Client: A tryptophan on a strand of my target pairs its backbone with my minibinder's. The target is a DUF2007 domain-containing protein from Actinomycetota: MVVRIAIWSLFDSKTTRDELRESLADLDAPSAWLWNEGNERFGAVSFGGNQPEAFERARELIGRDPDAYEEFDAL

The starting binder is: MRILRLLERVQAPDPDGDEIITVDTYLVEDDDGNLDYLFRIKSDKRVYDEFEASSGLTEEQLEELAEALLKFYLRLR

Modelled complex:
């Protein structure tokens, strides 16, 4: 199974953690979010599938590409 | 935030160094009493990062995410 992780820094962003969390919670796909309070980084995580739906949803809301994006095959 | 217990630990040696990179998954309680998860990515020398994560993940998803975070930090360090 592929795990996809996309990370954004929200330091200067108008998009908030809570807005992103709520939007990803509505997503009809296996996903999760990550939040680092200390450096205000948000992560969108997708589990399996051919499309990174959590990433695409988060990118639409944030309005830019992630600062880091990686895919990991089944462990 | 209060760490309640360690749920999982995954580790791998850094192929370019002497360090062992560890991802610990904790069950935590926030100031309102809600349960959440915390991933801590570290070596014996420092903590690289910490992430709160969505509640409601299955045990399998928590393990897979911890392994992915371990690999993520091995690639990016």
């Amino acid at each position: 199974m592929v795990v996809r992780i996309a990370i954004w820094s929200l330091f200067d962003s108008k998009t908030t953690r809570d807005e992103l969390r709520e939007s990803l919670a509505d997503l009809d796909a296996p996903s999760a979010w990550l939040w680092n309070e200390g450096n205000e980084r948000f992560g969108a995580v997708s589990f399996g599938g051919n499309q990174p739906e959590a990433f695409e949803r988060a990118r639409e809301l944030i309005g830019r590409d992630p600062d880091a994006y990686e895919e990991f095959d089944a462990l | 935030m209060r760490i309640l217990r360690l749920l999982e630990r995954v580790q791998a040696p850094d192929p370019d160094g002497d360090e062992i990179i560890t991802v610990d998954t904790y069950l935590v309680e926030d100031d309102d009493g809600n349960l959440d998860y915390l991933f801590r990515i570290k070596s014996d020398k420092r903590v690289y990062d910490e992430f709160e994560a969505s509640s409601g993940l299955t045990e399998e998803q928590l393990e897979e995410l911890a392994e992915a975070l371990l690999k993520f930090y091995l690639r990016l360090r």

Consultant: All structures and outcomes here are computational estimates, with no measurements behind them. The binder's fourth strand runs along target Trp33 to Asn36, while its helix covers a hydrophobic surface including target Ile5, Val45, Phe47 and Phe72. Each step starts from the incumbent, the best design so far.

Client: What does S54Y+F72Y do?

Consultant: Predicted binding is weaker. In the binder's loop, Tyr54 keeps the backbone pairing with target Trp33 but loses serine's additional hydrogen bond. On the helix, binder Tyr72 loses target Ile5. Either replacement could be responsible.

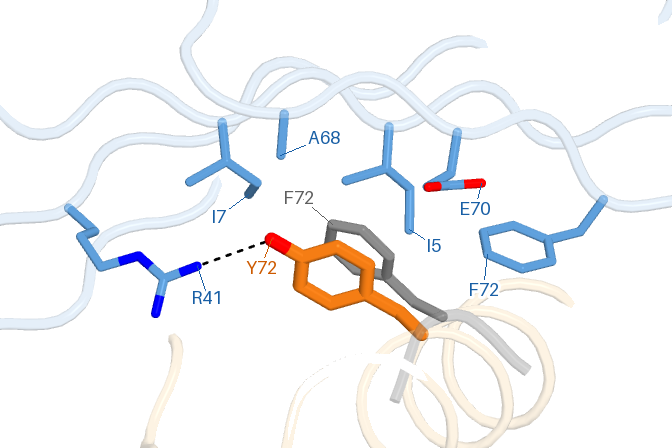
F72Y near target Ile5, Ile7 and Phe72, with the old side chain gray, the new one orange and target residues blue. Throughout, dashed lines are the polar contacts of just the one model drawn; a bond that most other predictions lack is treated as absent in the text.

Client: And E50D+F51K+E52D+R75Q?

Consultant: It underperforms badly in silico, with no reliable bound arrangement. Binder Phe51 originally lies against target Leu34, Trp35 and Asn36, and binder Arg75 forms a salt bridge with target Glu70. Removing that ring and that charge plausibly hurts.

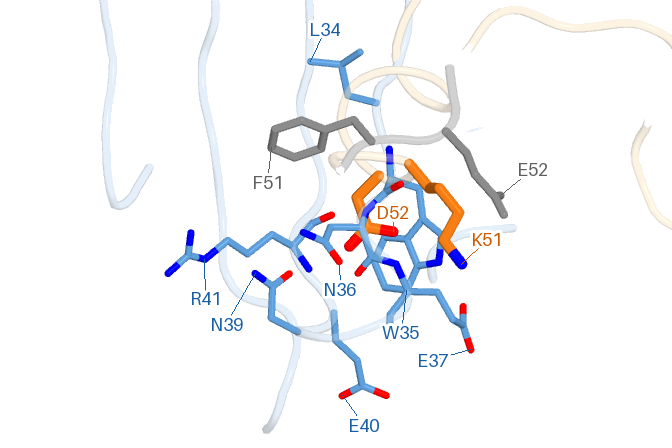
F51K+E52D overlaid on the earlier design's pose, near target Leu34, Trp35 and Asn36.

Client: How about Q61R+E64G, on the helix?

Consultant: Predicted binding is essentially unchanged, so the incumbent stays. Binder Arg61 keeps target Phe47 and adds Pro30, while binder Gly64, lacking a side chain, only grazes target Met1. The gain and loss may cancel.

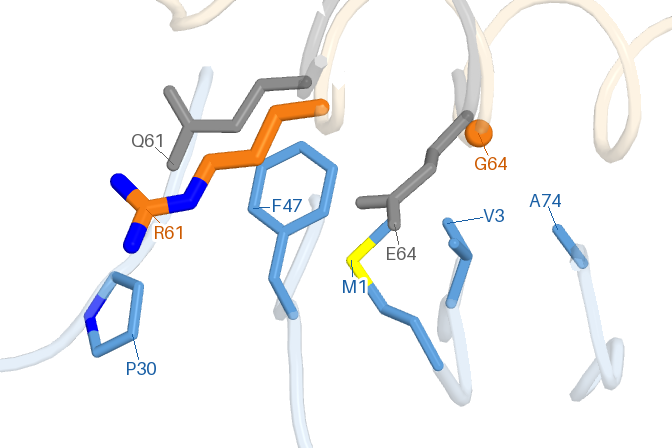
Q61R+E64G with target Met1, Pro30 and Phe47.

Client: What happens with F39V+D49T, in the strands?

Consultant: The predicted effect is neutral, and neither is kept. The smaller binder Val39 loses target Leu34. Binder Thr49 still hydrogen-bonds to target Asn36 but gives up Asn39 and the Arg41 salt bridge. Those contacts may be dispensable, or offset as binder Leu65 reaches target Leu34.

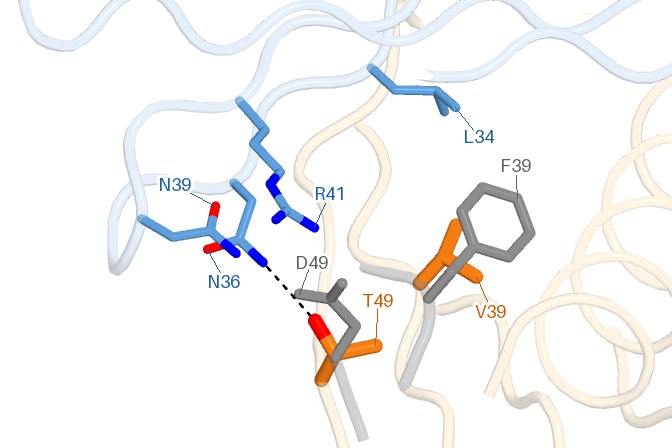
F39V+D49T with target Leu34, Asn36, Asn39 and Arg41.

Client: And E52K+E67D+K71E+F72V?

Consultant: This is predicted to bind far more weakly. Binder Phe72 spans target Ile5, Ile7, Ala68, Glu70 and Phe72, whereas valine retains only Glu70, and the binder shifts. Valine is probably too small for this patch, though the charge reversals may contribute.

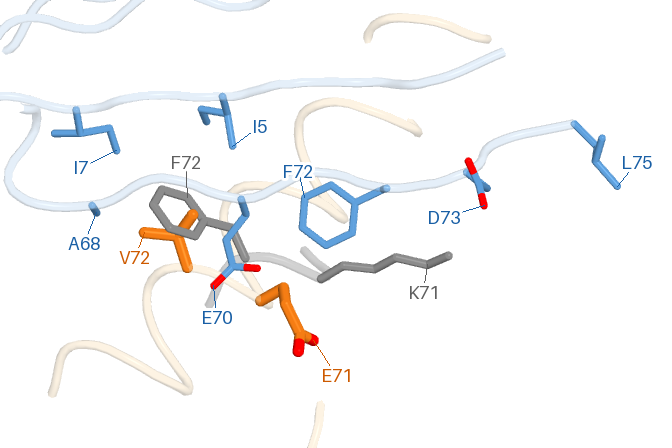
K71E+F72V near target Ile5, Ile7, Glu70 and Phe72.

Client: What about E52I+A68Y?

Consultant: Predicted binding holds level, leaving the incumbent in place. Binder Ile52 preserves the bond to target Trp35, which uses only backbone atoms. Binder Tyr68 adds target Phe47, but binder Leu69 loses target Ile5, so the bulk seems merely to redistribute contacts.

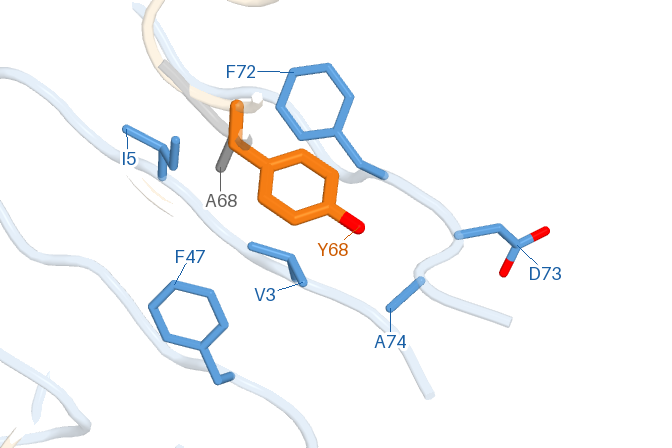
A68Y among target Val3, Ile5, Phe47 and Phe72.

Client: How does L65T+E67A fare?

Consultant: It is predicted to bind worse. Binder Leu65 rests against target Val45 and Phe47, which the shorter, polar threonine hardly reaches. Binder position 67 has no lasting contact either way, making the lost leucine the likelier cause.

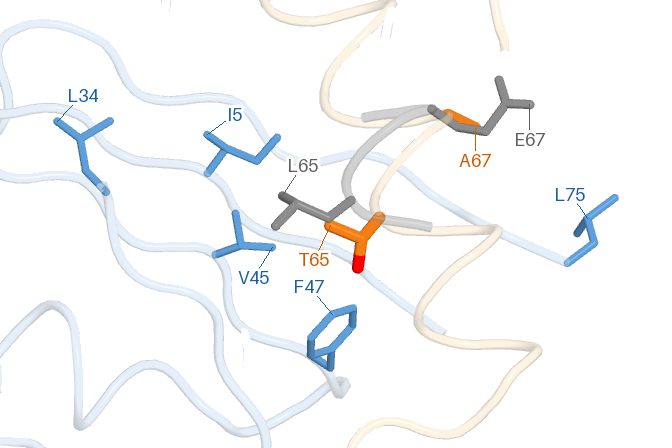
L65T+E67A with target Val45, Phe47 and Leu75.

Client: And F51W+K71R?

Consultant: Predicted binding is stronger, and this becomes the incumbent. Binder Trp51 keeps phenylalanine's partners and extends its larger ring to target Ile7 and Arg41. Binder Arg71 stays against target Phe72, adding Leu75 and a hydrogen bond to the Asp73 backbone. Either could explain the gain, which comes despite binder Asp49 losing its salt bridge.

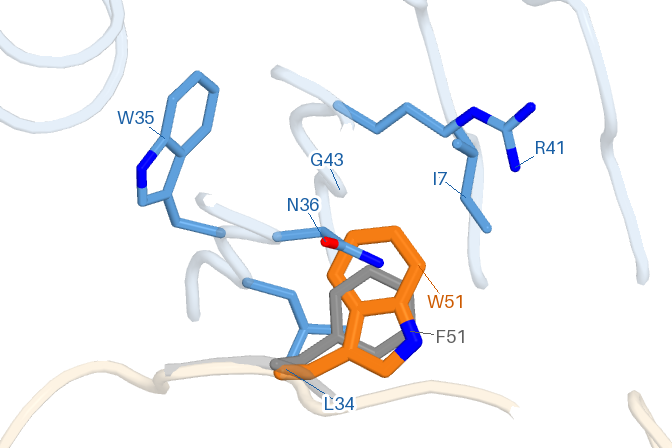
F51W among target Ile7, Leu34, Trp35 and Arg41.

Client: What follows from Y26F+Y48L+Q61R+F72Y?

Consultant: It outperforms the incumbent in silico, so all four carry forward. Binder strand positions 26 and 48 make no lasting target contact, and positions 61 and 72 keep their partners. Binder Arg75 gains target Phe72 and a bond to the Glu71 backbone, but binder Ser54 loses its bonds to target Trp33. These contacts leave the improvement unexplained.

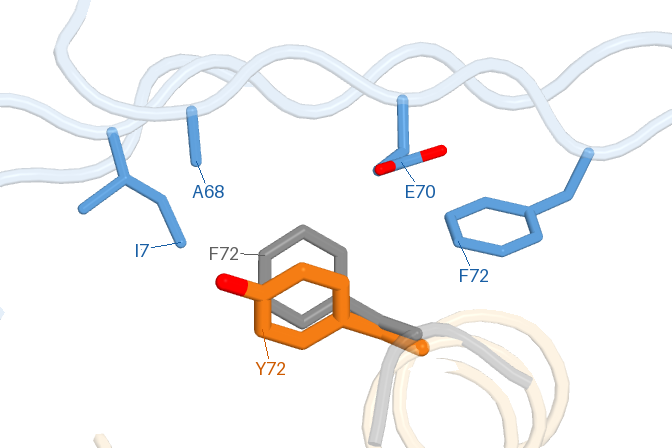
F72Y beside target Ile7, Ala68, Glu70 and Phe72.

Client: And E50R+A53V, on the fourth strand?

Consultant: The predicted effect is strongly negative. Binder Arg50 gains a backbone hydrogen bond to target Asn36, while binder Val53, like alanine, only brushes the target. Nearby, binder Glu52 and Ser54 lose their packing against target Trp35 and Trp33 respectively, suggesting a less snug strand.

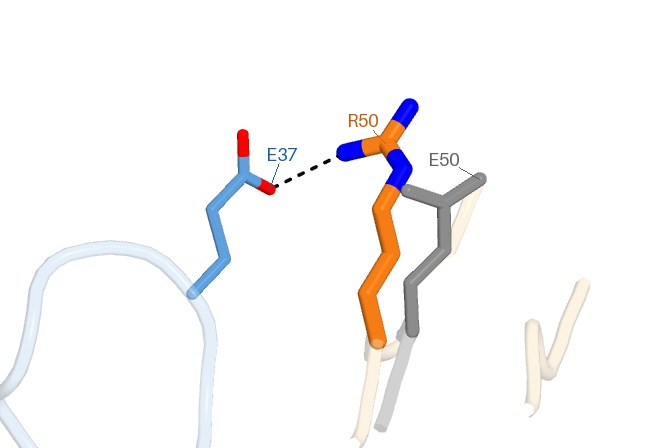
E50R near target Glu37.

Client: What does F39I+A53E+L65I+R75E give?

Consultant: Much weaker predicted binding. Binder Glu75 turns the salt bridge with target Glu70 into a meeting of negative charges, a likely penalty. Binder Ile39 nearly loses target Leu34, although binder Glu53 gains contacts and Ile65 keeps leucine's partners. The effects cannot be separated.

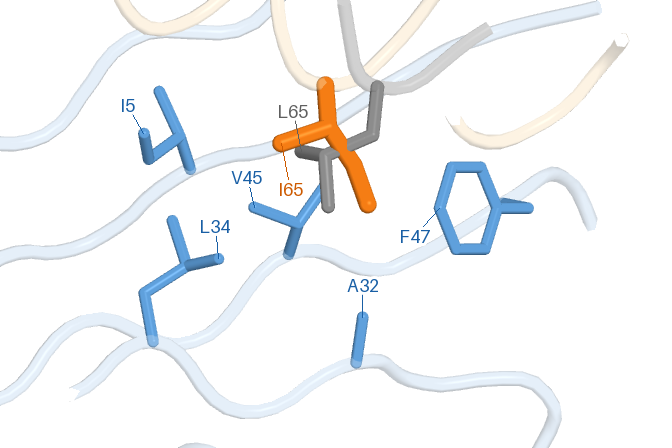
L65I with target Leu34, Val45 and Phe47.

Client: How about A53T+E64A?

Consultant: This is predicted to bind more tightly and becomes the incumbent. Binder Thr53 hydrogen-bonds to the backbone of target Trp33, and binder Ser54 again bonds to that tryptophan. Threonine resembles valine in shape but carries a hydroxyl, which may suit this strand edge. Binder Ala64 largely releases target Met1, and its share is unknown.

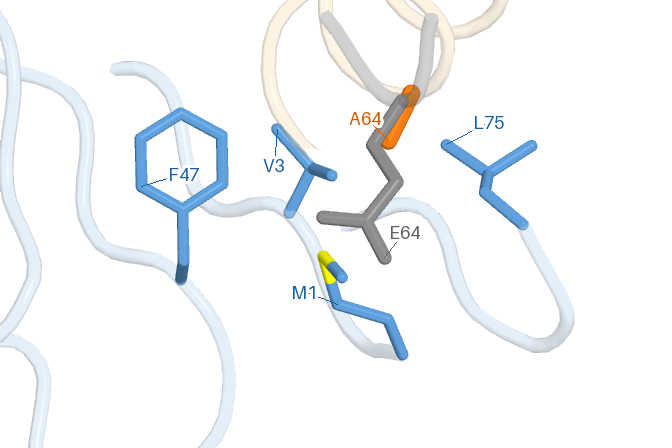
E64A near target Met1, Val3, Phe47 and Leu75.

Client: And F39Y+L57K+E60I+R61Y?

Consultant: It is predicted to bind far worse. Binder Leu57, in the loop, covers target Ala32 and Phe47; lysine instead bonds to target Leu27 and Asp28. Binder Tyr39 and Ile60 lose contact, Tyr61 drops target Met1, and binder Ser54 loses its hydrogen bonds. The new polar contacts apparently cannot compensate.

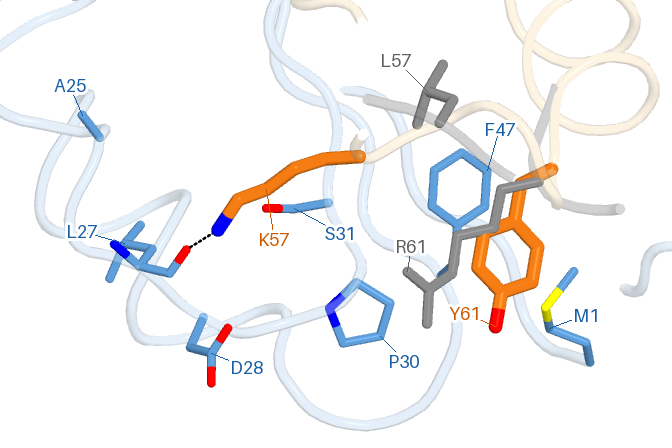
L57K+R61Y with target Leu27, Asp28, Pro30 and Phe47.

Client: What of E50L+E52R+L57F+A68L?

Consultant: Predicted binding is far weaker, and no dependable complex emerges. Binder Ala68 normally sits against target Val3 and Phe72, and binder Leu57 against target Ala32 and Phe47. Crowding is conceivable, but the earlier tolerance of binder Tyr68 argues against size alone at that position.

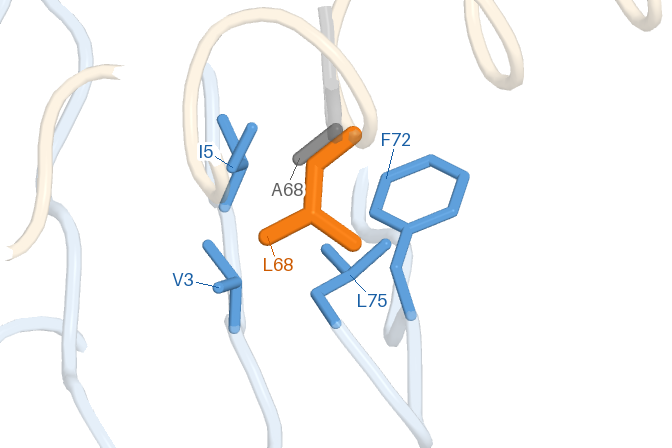
A68L overlaid on the earlier design's pose, near target Val3, Ile5 and Phe72.

Client: And E50I+E52R+L69D+R75Y?

Consultant: This step underperforms severely in silico, again without a trustworthy pose. It removes binder Arg75's salt bridge and puts a charge at binder position 69, beside hydrophobic target Ile5 and Leu34. Both are plausible costs, neither isolated.

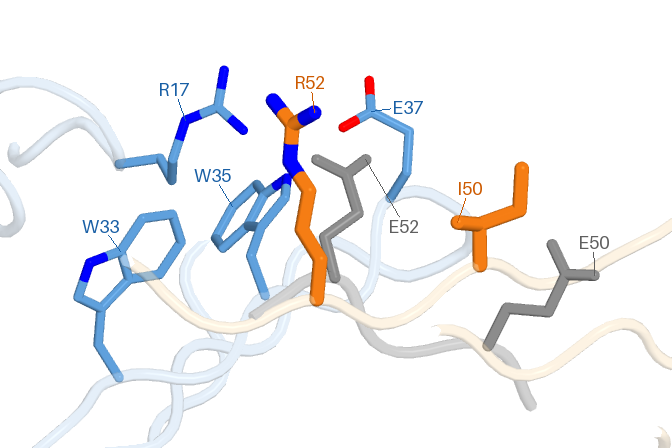
E50I+E52R near target Arg17, Trp33, Trp35 and Glu37.

Client: How does E52Y+A68Y do?

Consultant: It is predicted to bind much more weakly. Binder Tyr52 keeps the backbone bond to target Trp35 but no longer rests against it. Binder Tyr68 trades target Val3 for Ile5 and Glu70, while binder Leu65 loses target Ile5 and Leu34. Since A68Y is tolerated in an earlier step, its partner replacement or the changed surroundings may matter.

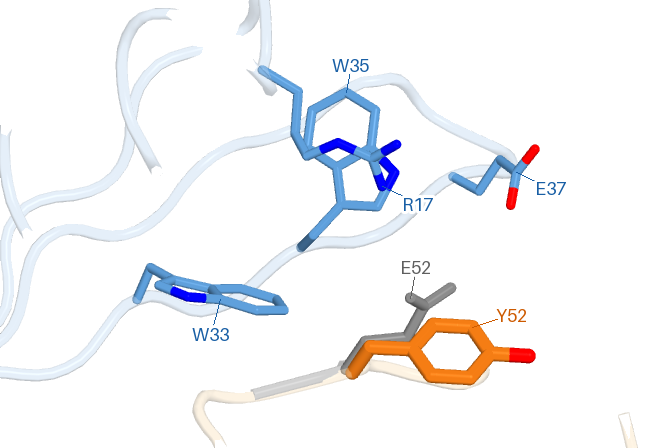
E52Y beside target Arg17, Trp33, Trp35 and Glu37.

Client: What about F39I+L57P?

Consultant: The predicted effect is large and negative. Binder Pro57 keeps target Ala32 but loses Phe47, and binder Ile39 scarcely reaches target Leu34. Binder Ser54 also loses its bonds to target Trp33, perhaps because proline constrains the loop.

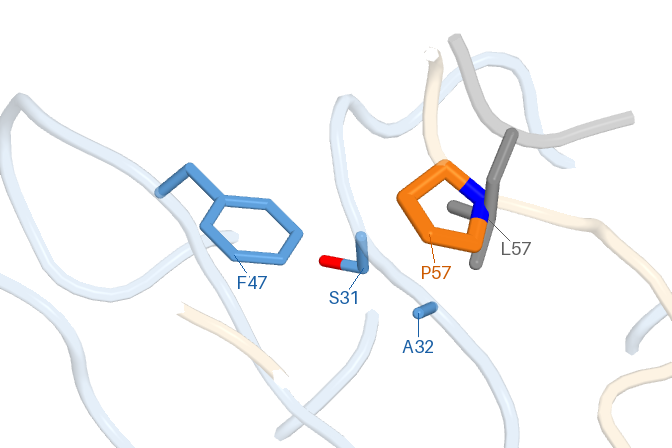
L57P with target Ser31, Ala32 and Phe47.

Client: And L65V+R75E?

Consultant: It is predicted to bind much worse. The shorter binder Val65 loses target Ile5, and binder Glu75 again faces target Glu70 with a like charge. Repulsion and thinner packing may both contribute.

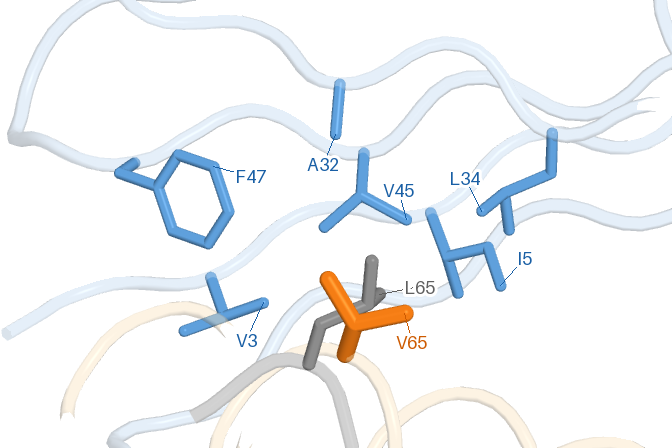
L65V among target Ile5, Leu34, Val45 and Phe47.

Client: Which design is best overall?

Consultant: The one carrying Y26F+Y48L+F51W+A53T+Q61R+E64A+K71R+F72Y. It is predicted to bind far better than the start, with a confidently modelled interface: MRILRLLERVQAPDPDGDEIITVDTFLVEDDDGNLDYLFRIKSDKRVLDEWETSSGLTEERLEALAEALLRYYLRLR

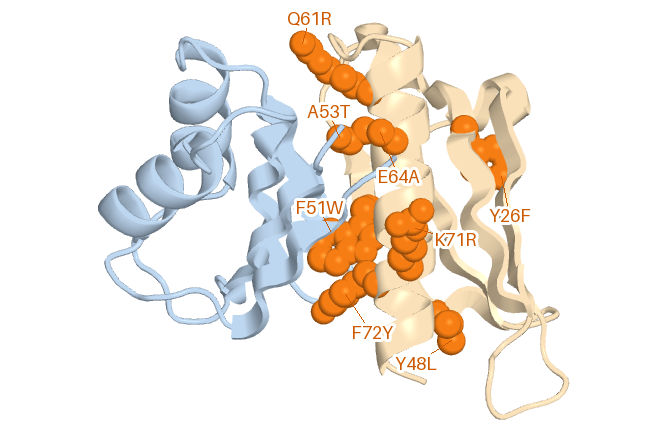
The final complex, with the target pale blue, the binder pale orange and side chains that differ from the start as orange spheres.

Client: So what does this target want from a binder?

Consultant: The predictions favor a paired strand beside a helix with a hydrophobic face, though replacements come in groups, so individual preferences are inferred. Along the strand and loop, they favor a large aromatic at binder position 51, backbone pairing from 52 to target Trp35, and small hydroxyl side chains at binder 53 and 54 for target Trp33.

They also favor binder Phe39 against target Leu34, leucines at binder 57 and 65 around target Phe47, and an aromatic at binder 72 over target Ile7. Arginines suit binder 71 and 75, reaching the target's Asp73 backbone and Glu70 respectively.

The predictions disfavor combinations that put an acid at binder 75, shrink 65 or 72, or place lysine or proline at 57, and those that bring charge to the binder's hydrophobic positions 51 and 69.